# Shaping a minibinder against a bacterial regulator of CheA

The site on this target, the positive regulator of CheA protein activity from *Sandaracinus amylolyticus*, poses a mixed chemical problem. Its loops carry nonpolar side chains among charged ones, and its strands offer backbone groups for hydrogen bonding. A binder has to cover the greasy surface while leaving polar groups with partners or access to water.

Target sequence: MSDEIDDTLAAELARRALEIARPAAPLVRARRAALLLVVGTDRVLLPAQVARAVAPLAHLTPIPFAEPHVAGLTARRGRAIPVFHLRVLLGLPLSQLPETSRVIVLDAPGEPALAVDALGDDDLPEDDALRPPPDTMAAASRALVRGTTEDGRLVLDVPALLSSPRLTIDVGPRAARR

Starting 67-residue minibinder: DLDDYPELSRQEFNVRIPYEGEYKDARIRAEIFEFEYDGEIGYLLVMDLYLTENGERIYHVATYVSD

A model of the two together, with the target as the first chain:
């Protein structure tokens, strides 16, 4: 049998290559994982690190009289968490959720969750690659979108989403109720 | 009935709801109970909705949830 390249030598060459190829700048542009959220015909990107958990849509207890974007309550780890229809938050009409539906639990106080029609994997583009959100979106929905990719995927503005009064049940605007 | 199950949590949420032609303040009380059935652990969610102005309960439901 002929000898193959020694594993020790290969490891040393790889280590030397890593030492030579360590410029600080490329790390700033490393790819970041995203979840691809499907709502109707729209494709929406969420940074993967803000998703605490992903689950099938199971038992969902509707809240009577709630606004259409409020899907209801479900249980997680012994606590009730609020679930919101992402499609309605983004200005689409309420529709029956398909069997492919998923709930994405967000990494935020109260564990608010988004219900979506389907889920996939994607990459999060850099902000300088985004176009402005579509002018055809209502202002309230557009405020939740950081931008749009060249091929029309929406990128959620996570800070805006998590601070939105539309994404909480337990924050009543007592002073601003009128 | 619910005395037979361990209570895991009790949460309250303040909401505004359209009720009788007005938007009113209301309070959701969500209670999670644990139960075991046929070797499986499950959860029961009990939800009540109260009007803040007079404490009237205007909704009550109990439902099985899993996870």
């Amino acid at each position: 049998m002929s000898d193959e390249i020694d594993d020790t030598l290969a490891a040393e060459l790889a280590r030397r290559a890593l030492e030579i190829a360590r410029p600080a700048a490329p790390l700033v542009r490393a790819r970041r994982a995203a979840l691809l959220l499907v709502v109707g015909t729209d494709r929406v990107l969420l940074p993967a690190q803000v998703a605490r958990a992903v689950a099938p849509l199971a038992h969902l207890t509707p809240i009577p009289f709630a606004e259409p974007h409020v899907a209801g309550l479900t249980a997680r780890r012994g606590r009730a968490i609020p679930v919101f229809h992402l499609r309605v938050l983004l200005g689409l009409p309420l529709s029956q959720l398909p069997e492919t539906s998923r709930v994405i639990v967000l990494d935020a106080p109260g564990e608010p969750a988004l219900a979506v029609d389907a889920l996939g994997d994607d990459d999060l583009p850099e902000d300088d690659a985004l176009r402005p959100p579509p002018d055809t979106m209502a202002a309230a929905s557009r405020a939740l979108v950081r931008g749009t990719t060249e091929d029309g995927r929406l990128v959620l503005d996570v800070p805006a989403l998590l601070s939105s009064p539309r994404l909480t049940i337990d924050v009543g605007p007592r002073a601003a109720r009128r | 009935d619910l005395d037979d199950y361990p209570e895991l949590s009790r949460q309250e949420f303040n909401v505004r709801i359209p009720y009788e032609g007005e938007y009113k303040d209301a309070r959701i009380r969500a209670e999670i109970f644990e139960f075991e059935y046929d070797g499986e652990i499950g959860y029961l969610l009990v939800m009540d909705l109260y009007l803040t102005e007079n404490g009237e309960r205007i909704y009550h439901v109990a439902t099985y949830v899993s996870d």

All structures and effects on binding come from computational prediction, not measurement. Each round mutates the parent sequence, meaning the best design so far, and is compared with it.

## 1. Leu8Arg and Ile32Phe

Binder Leu8, in strand 1, rests on target Gly78, while Ile32, in strand 2, lies against target Gly78, Arg79 and Ala80. Computed binding goes down, and the pair is dropped. The variant has no reliable placement on the target. Added charge or bulk may fit poorly here, but the mutations cannot be judged separately.

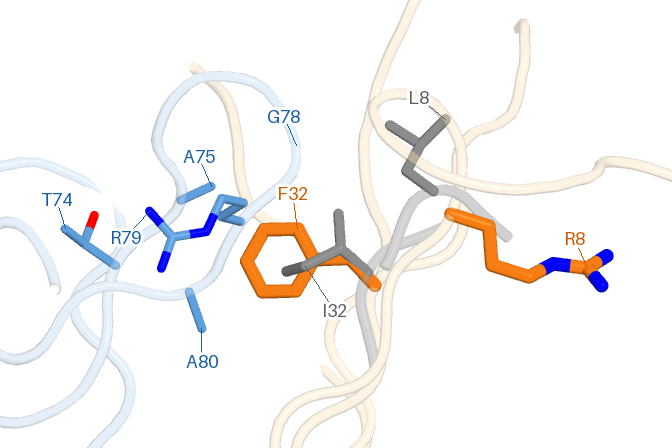
Leu8Arg and Ile32Phe near target Gly78, Arg79 and Ala80, with old side chains gray, new ones orange and target residues blue. Here and below, any dashes link polar atoms that lie close in one sampled model; the text follows the consensus of the predictions, so the two can differ.

## 2. Ser9Tyr

Binder Ser9, in strand 1, hydrogen-bonds to the backbone of target Gly78. With tyrosine in its place, computed binding falls and the parent stays. The binding geometry becomes uncertain, perhaps because a large ring cannot approach the backbone as serine does.

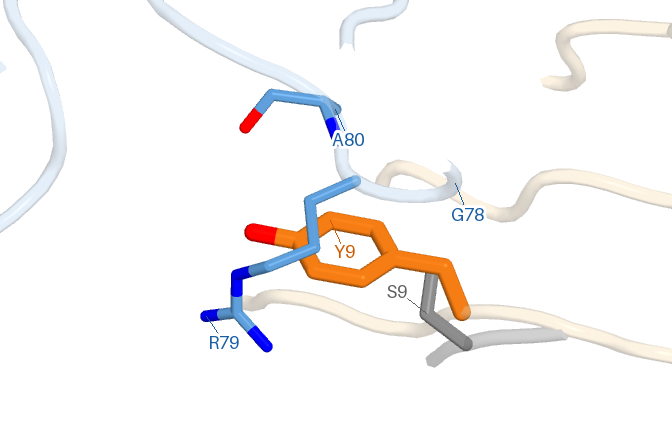
Ser9Tyr laid onto the parent's pose, beside target Gly78, Arg79 and Ala80.

## 3. Glu12Arg and Ile28Arg

Binder Glu12, in strand 1, only grazes target Asp170, whereas Ile28, in strand 2, sits against target Ile63. Computed binding drops sharply, so neither arginine is kept. No dependable pose emerges. Putting charge into the nonpolar contact at position 28 is a plausible cause, though untested alone.

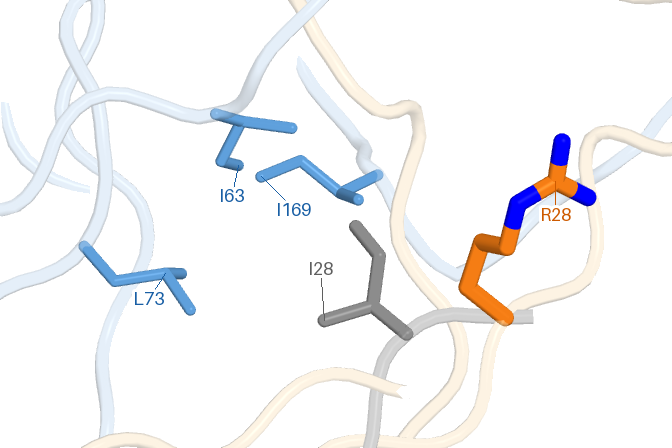
Ile28Arg laid onto the parent's pose, near target Ile63, Leu73 and Ile169.

## 4. Tyr64Glu

Binder Tyr64, in strand 4, brushes target His59. Computed binding goes up, and this variant becomes the parent sequence. Glu64 is just as marginal a contact, but binder Asp67 gains hydrogen bonds to the backbone of target Arg77 and Gly78. The benefit may therefore be indirect, through the seating of the binder's tail.

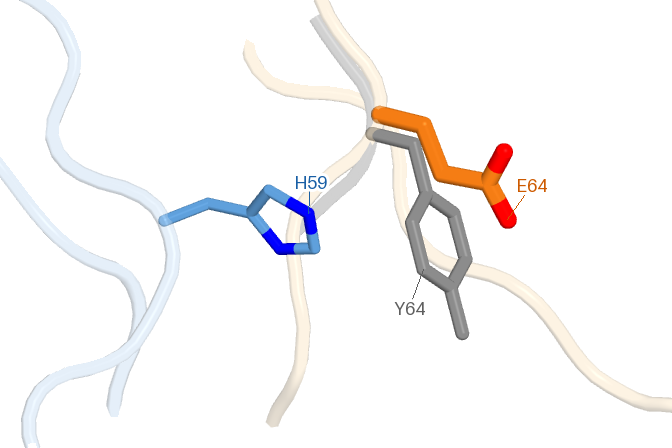
Tyr64Glu beside target His59.

## 5. Asp67Glu

The binder's terminal Asp67 lies against target Arg77 and bonds to the backbone there and at Gly78. Lengthening it lowers computed binding, and aspartate is retained. Glu67 keeps the Gly78 bond and still touches Arg77, but loses the Arg77 bond. The binder also shifts, trading contacts elsewhere. The shorter acid probably suits the spacing of this loop.

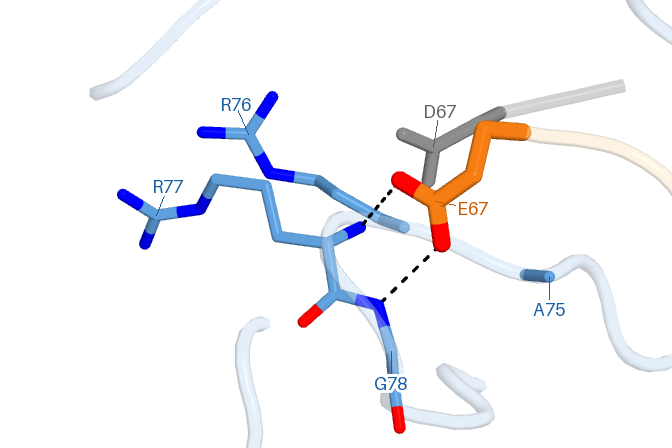
Asp67Glu against target Ala75, Arg76, Arg77 and Gly78.

## 6. His60Tyr

Binder His60, in strand 4, has no consistent partner on the target. Computed binding goes down, leaving the parent in place. Tyr60 finds no partner either, and binder Val15 parts from target Ile169. These contacts offer no clear explanation.

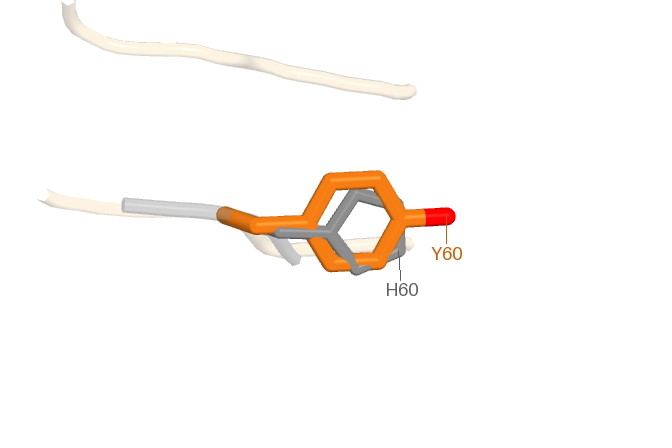
His60Tyr, with no target residue close enough to draw.

## 7. Leu49Phe and Tyr59Gly

Binder Leu49, in strand 3, meets target Phe65, and Tyr59, in strand 4, covers target Pro64. A large fall in computed binding follows, and the pair is discarded. The complex can no longer be modelled with confidence. Glycine removes a ring and may loosen the strand, while phenylalanine may crowd its surroundings; either could be responsible.

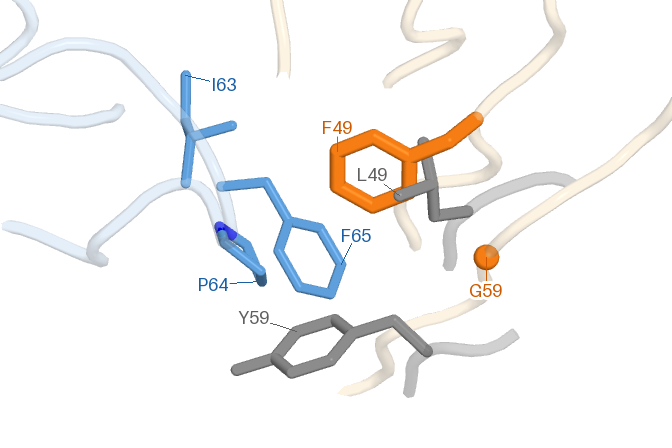
Leu49Phe and Tyr59Gly near target Ile63, Pro64 and Phe65.

## 8. Ser9Gln and Glu12Ile

Binder Ser9 bonds to the target's Gly78 backbone and touches Arg79, while binder Glu12 skims target Asp170. Computed binding declines, and the parent stands. Gln9 keeps the Arg79 contact but loses the hydrogen bond, and Ile12 remains peripheral. Together with round 2, this suggests that position 9 needs a small side chain, although Ile12 may contribute.

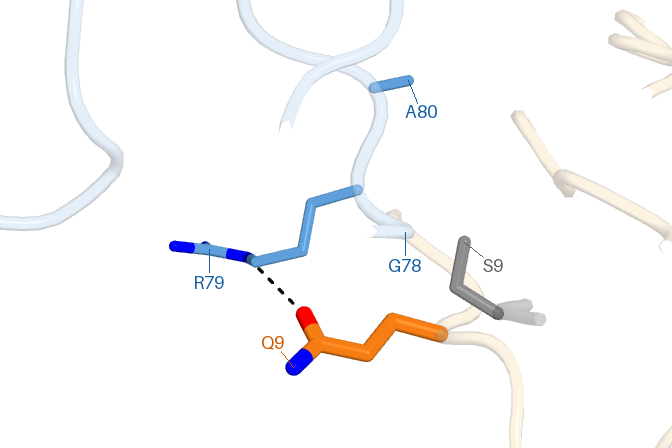
Ser9Gln beside target Gly78, Arg79 and Ala80.

## 9. Glu12Phe

This round changes only binder Glu12, at the margin of the interface by target Asp170. Computed binding is essentially unchanged, and the mutation is not adopted. Phe12 lightly touches target Asp170, Val171 and Gly172, and binder Val65 leaves target His59. The ring apparently buries too little surface to matter.

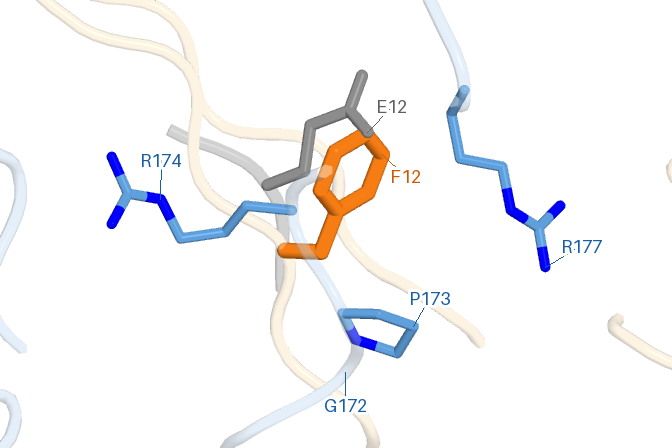
Glu12Phe near target Gly172, Pro173, Arg174 and Arg177.

## 10. Ile28Val

Binder Ile28 makes a nonpolar contact with target Ile63. Trimming it leaves computed binding about level, so isoleucine stays. Val28 still reaches Ile63, with some rearrangement of contacts elsewhere. Unlike the arginine of round 3, valine preserves the branched hydrocarbon character, which probably explains the tolerance.

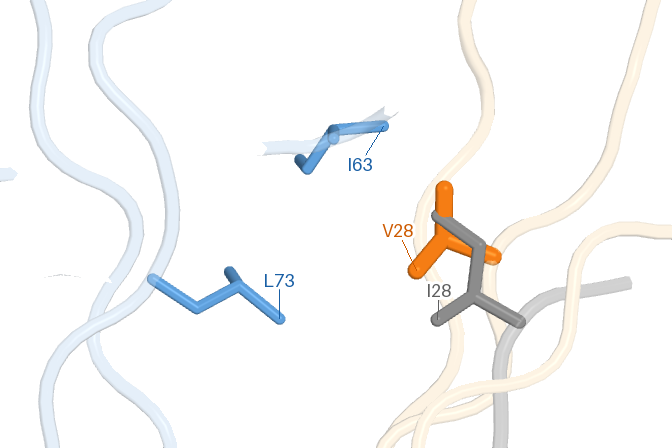
Ile28Val near target Ile63 and Leu73.

## 11. Ile17Trp and Glu64Leu

Binder Ile17, in strand 1, presses on target Phe65, and binder Glu64 grazes target His59. Computed binding goes down steeply, and both mutations are set aside. Trp17 reaches target Pro64 and Phe65, but binder Tyr19 and Leu49 lose hold of Phe65, suggesting that the indole displaces its neighbours. Leu64 hardly engages His59, yet removing the glutamate gained in round 4 may also be costly.

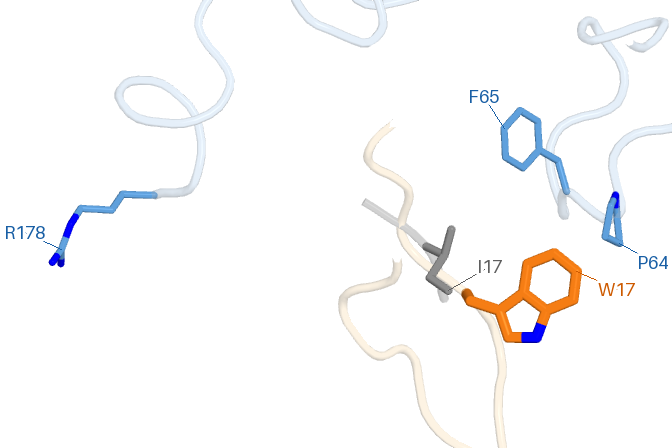
Ile17Trp near target Pro64, Phe65 and Arg178.

## 12. Leu8Glu and Tyr23Glu

Binder Leu8 rests on target Gly78, while Tyr23, in strand 2, has no steady target contact in this parent. Computed binding is much lower, and the parent is kept. Glu8 leaves Gly78 and only skims target Arg79 and Ala175, and Glu23 finds no partner. Binder Ser9 also loses its bond to target Gly78 and its contact with Arg79. Leucine may help seat this end of the strand, but Glu23 could share the blame.

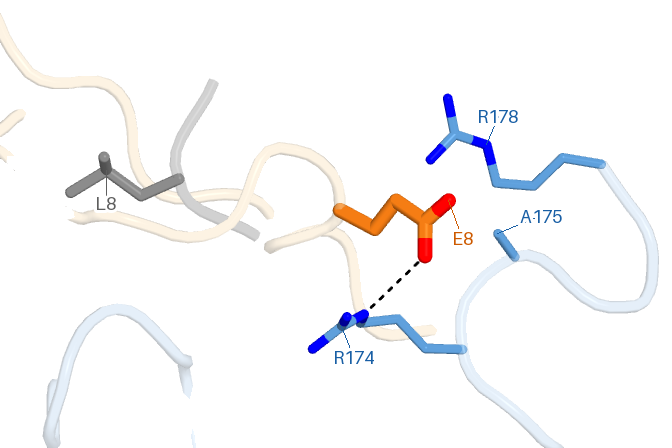
Leu8Glu near target Arg174, Ala175 and Arg178, with the old binder laid onto the new pose.

## 13. Ser66Pro

Binder Ser66, in the tail, lightly touches target Ala58, His59 and Ala75. Computed binding holds roughly steady, and serine remains. Pro66 settles against His59 and binder Met47 gains target Leu73, but binder Asp67 loses its bonds to the target backbone. The gains and losses may cancel.

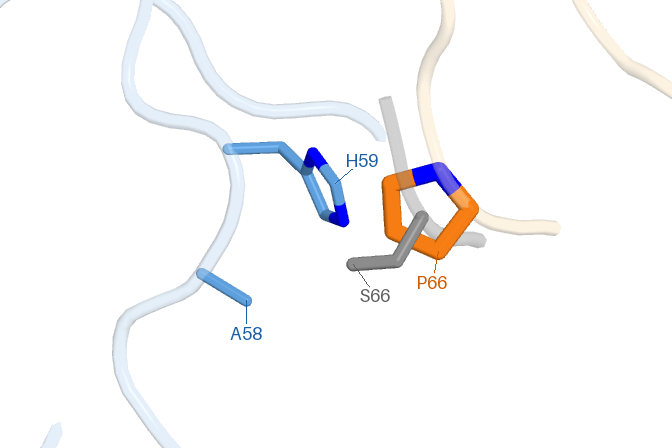
Ser66Pro beside target Ala58 and His59.

## 14. Val15Leu

Binder Val15, in strand 1, contacts target Ile169. Computed binding rises, and leucine enters the parent sequence. Leu15 gives up Ile169 and merely brushes target Ile63 and Ala66. Meanwhile, binder Asn14 meets target Asp170 and bonds to its backbone, and binder Pro18 reaches target Glu67. The gain seems to come from repositioned neighbours more than from leucine's own contacts.

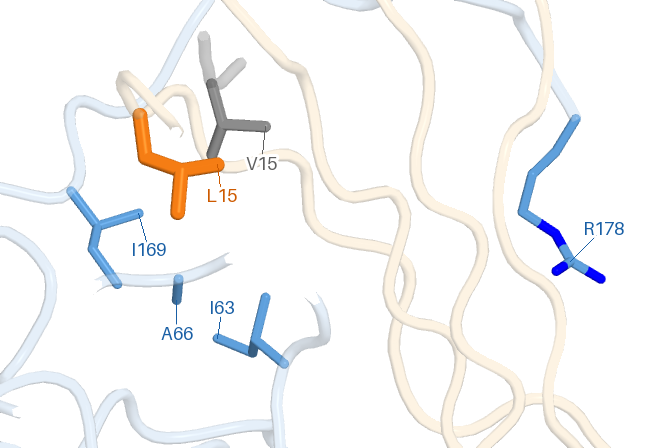
Val15Leu among target Ile63, Ala66, Ile169 and Arg178.

## 15. Glu12Phe and Pro18Tyr

Binder Glu12 skims target Asp170, Val171 and Gly172, while Pro18, also in strand 1, lies against target Glu67. Computed binding goes up, and both mutations are carried forward. Tyr18 forms a backbone-to-backbone hydrogen bond with target Phe65, Phe12 only grazes Asp170, and binder Asn14 loses its hold on Asp170. Replacing proline frees a backbone NH, which may enable the new bond. The neutral result for Phe12 in round 9 also points toward Tyr18, but that round used a different parent.

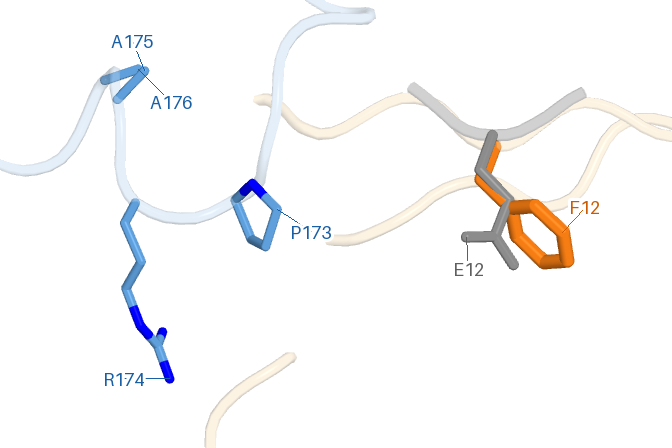
Glu12Phe near target Pro173, Arg174, Ala175 and Ala176.

## What the target wants from a binder

The best design combines Glu12Phe, Val15Leu, Pro18Tyr and Tyr64Glu. Its computed binding is far above that of the starting design, and its interface is predicted with confidence.

Final sequence: DLDDYPELSRQFFNLRIYYEGEYKDARIRAEIFEFEYDGEIGYLLVMDLYLTENGERIYHVATEVSD

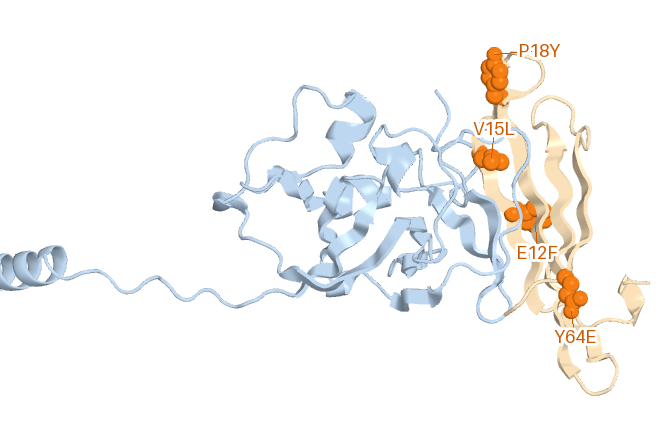
The final complex, with the target pale blue, the binder pale orange and side chains that differ from the start as orange spheres.

The predictions favor nonpolar cover for the target's Ile63, Pro64 and Phe65. Binder Ile17, Tyr19 and Ile58 surround Phe65, Tyr59 covers Pro64, and Ile28 and Met47 meet Ile63. Position 28 accepts isoleucine or valine. Nearby, the favored choices are leucine at 15 and tyrosine at 18, whose backbone bonds to target Phe65.

Along target Arg77 to Ala80, the modelled interface relies on close fit and bonds to the backbone. Binder Leu8 and Ile32 supply aliphatic surface, while the small Ser9, Gln11 and the short acid Asp67 supply hydrogen bonds. Binder Phe13 spans target Ala80 and Ile169, although neither it nor Gln11 is varied here. At the margins, glutamate is favored at binder position 64 and histidine at 60, while position 12 tolerates glutamate or phenylalanine.

The predictions argue against longer side chains at binder positions 9 and 67. With less certainty, since these mutations come in pairs, they also disfavor charge at 8 or 28, large rings at 17, 32 or 49, and glycine at 59.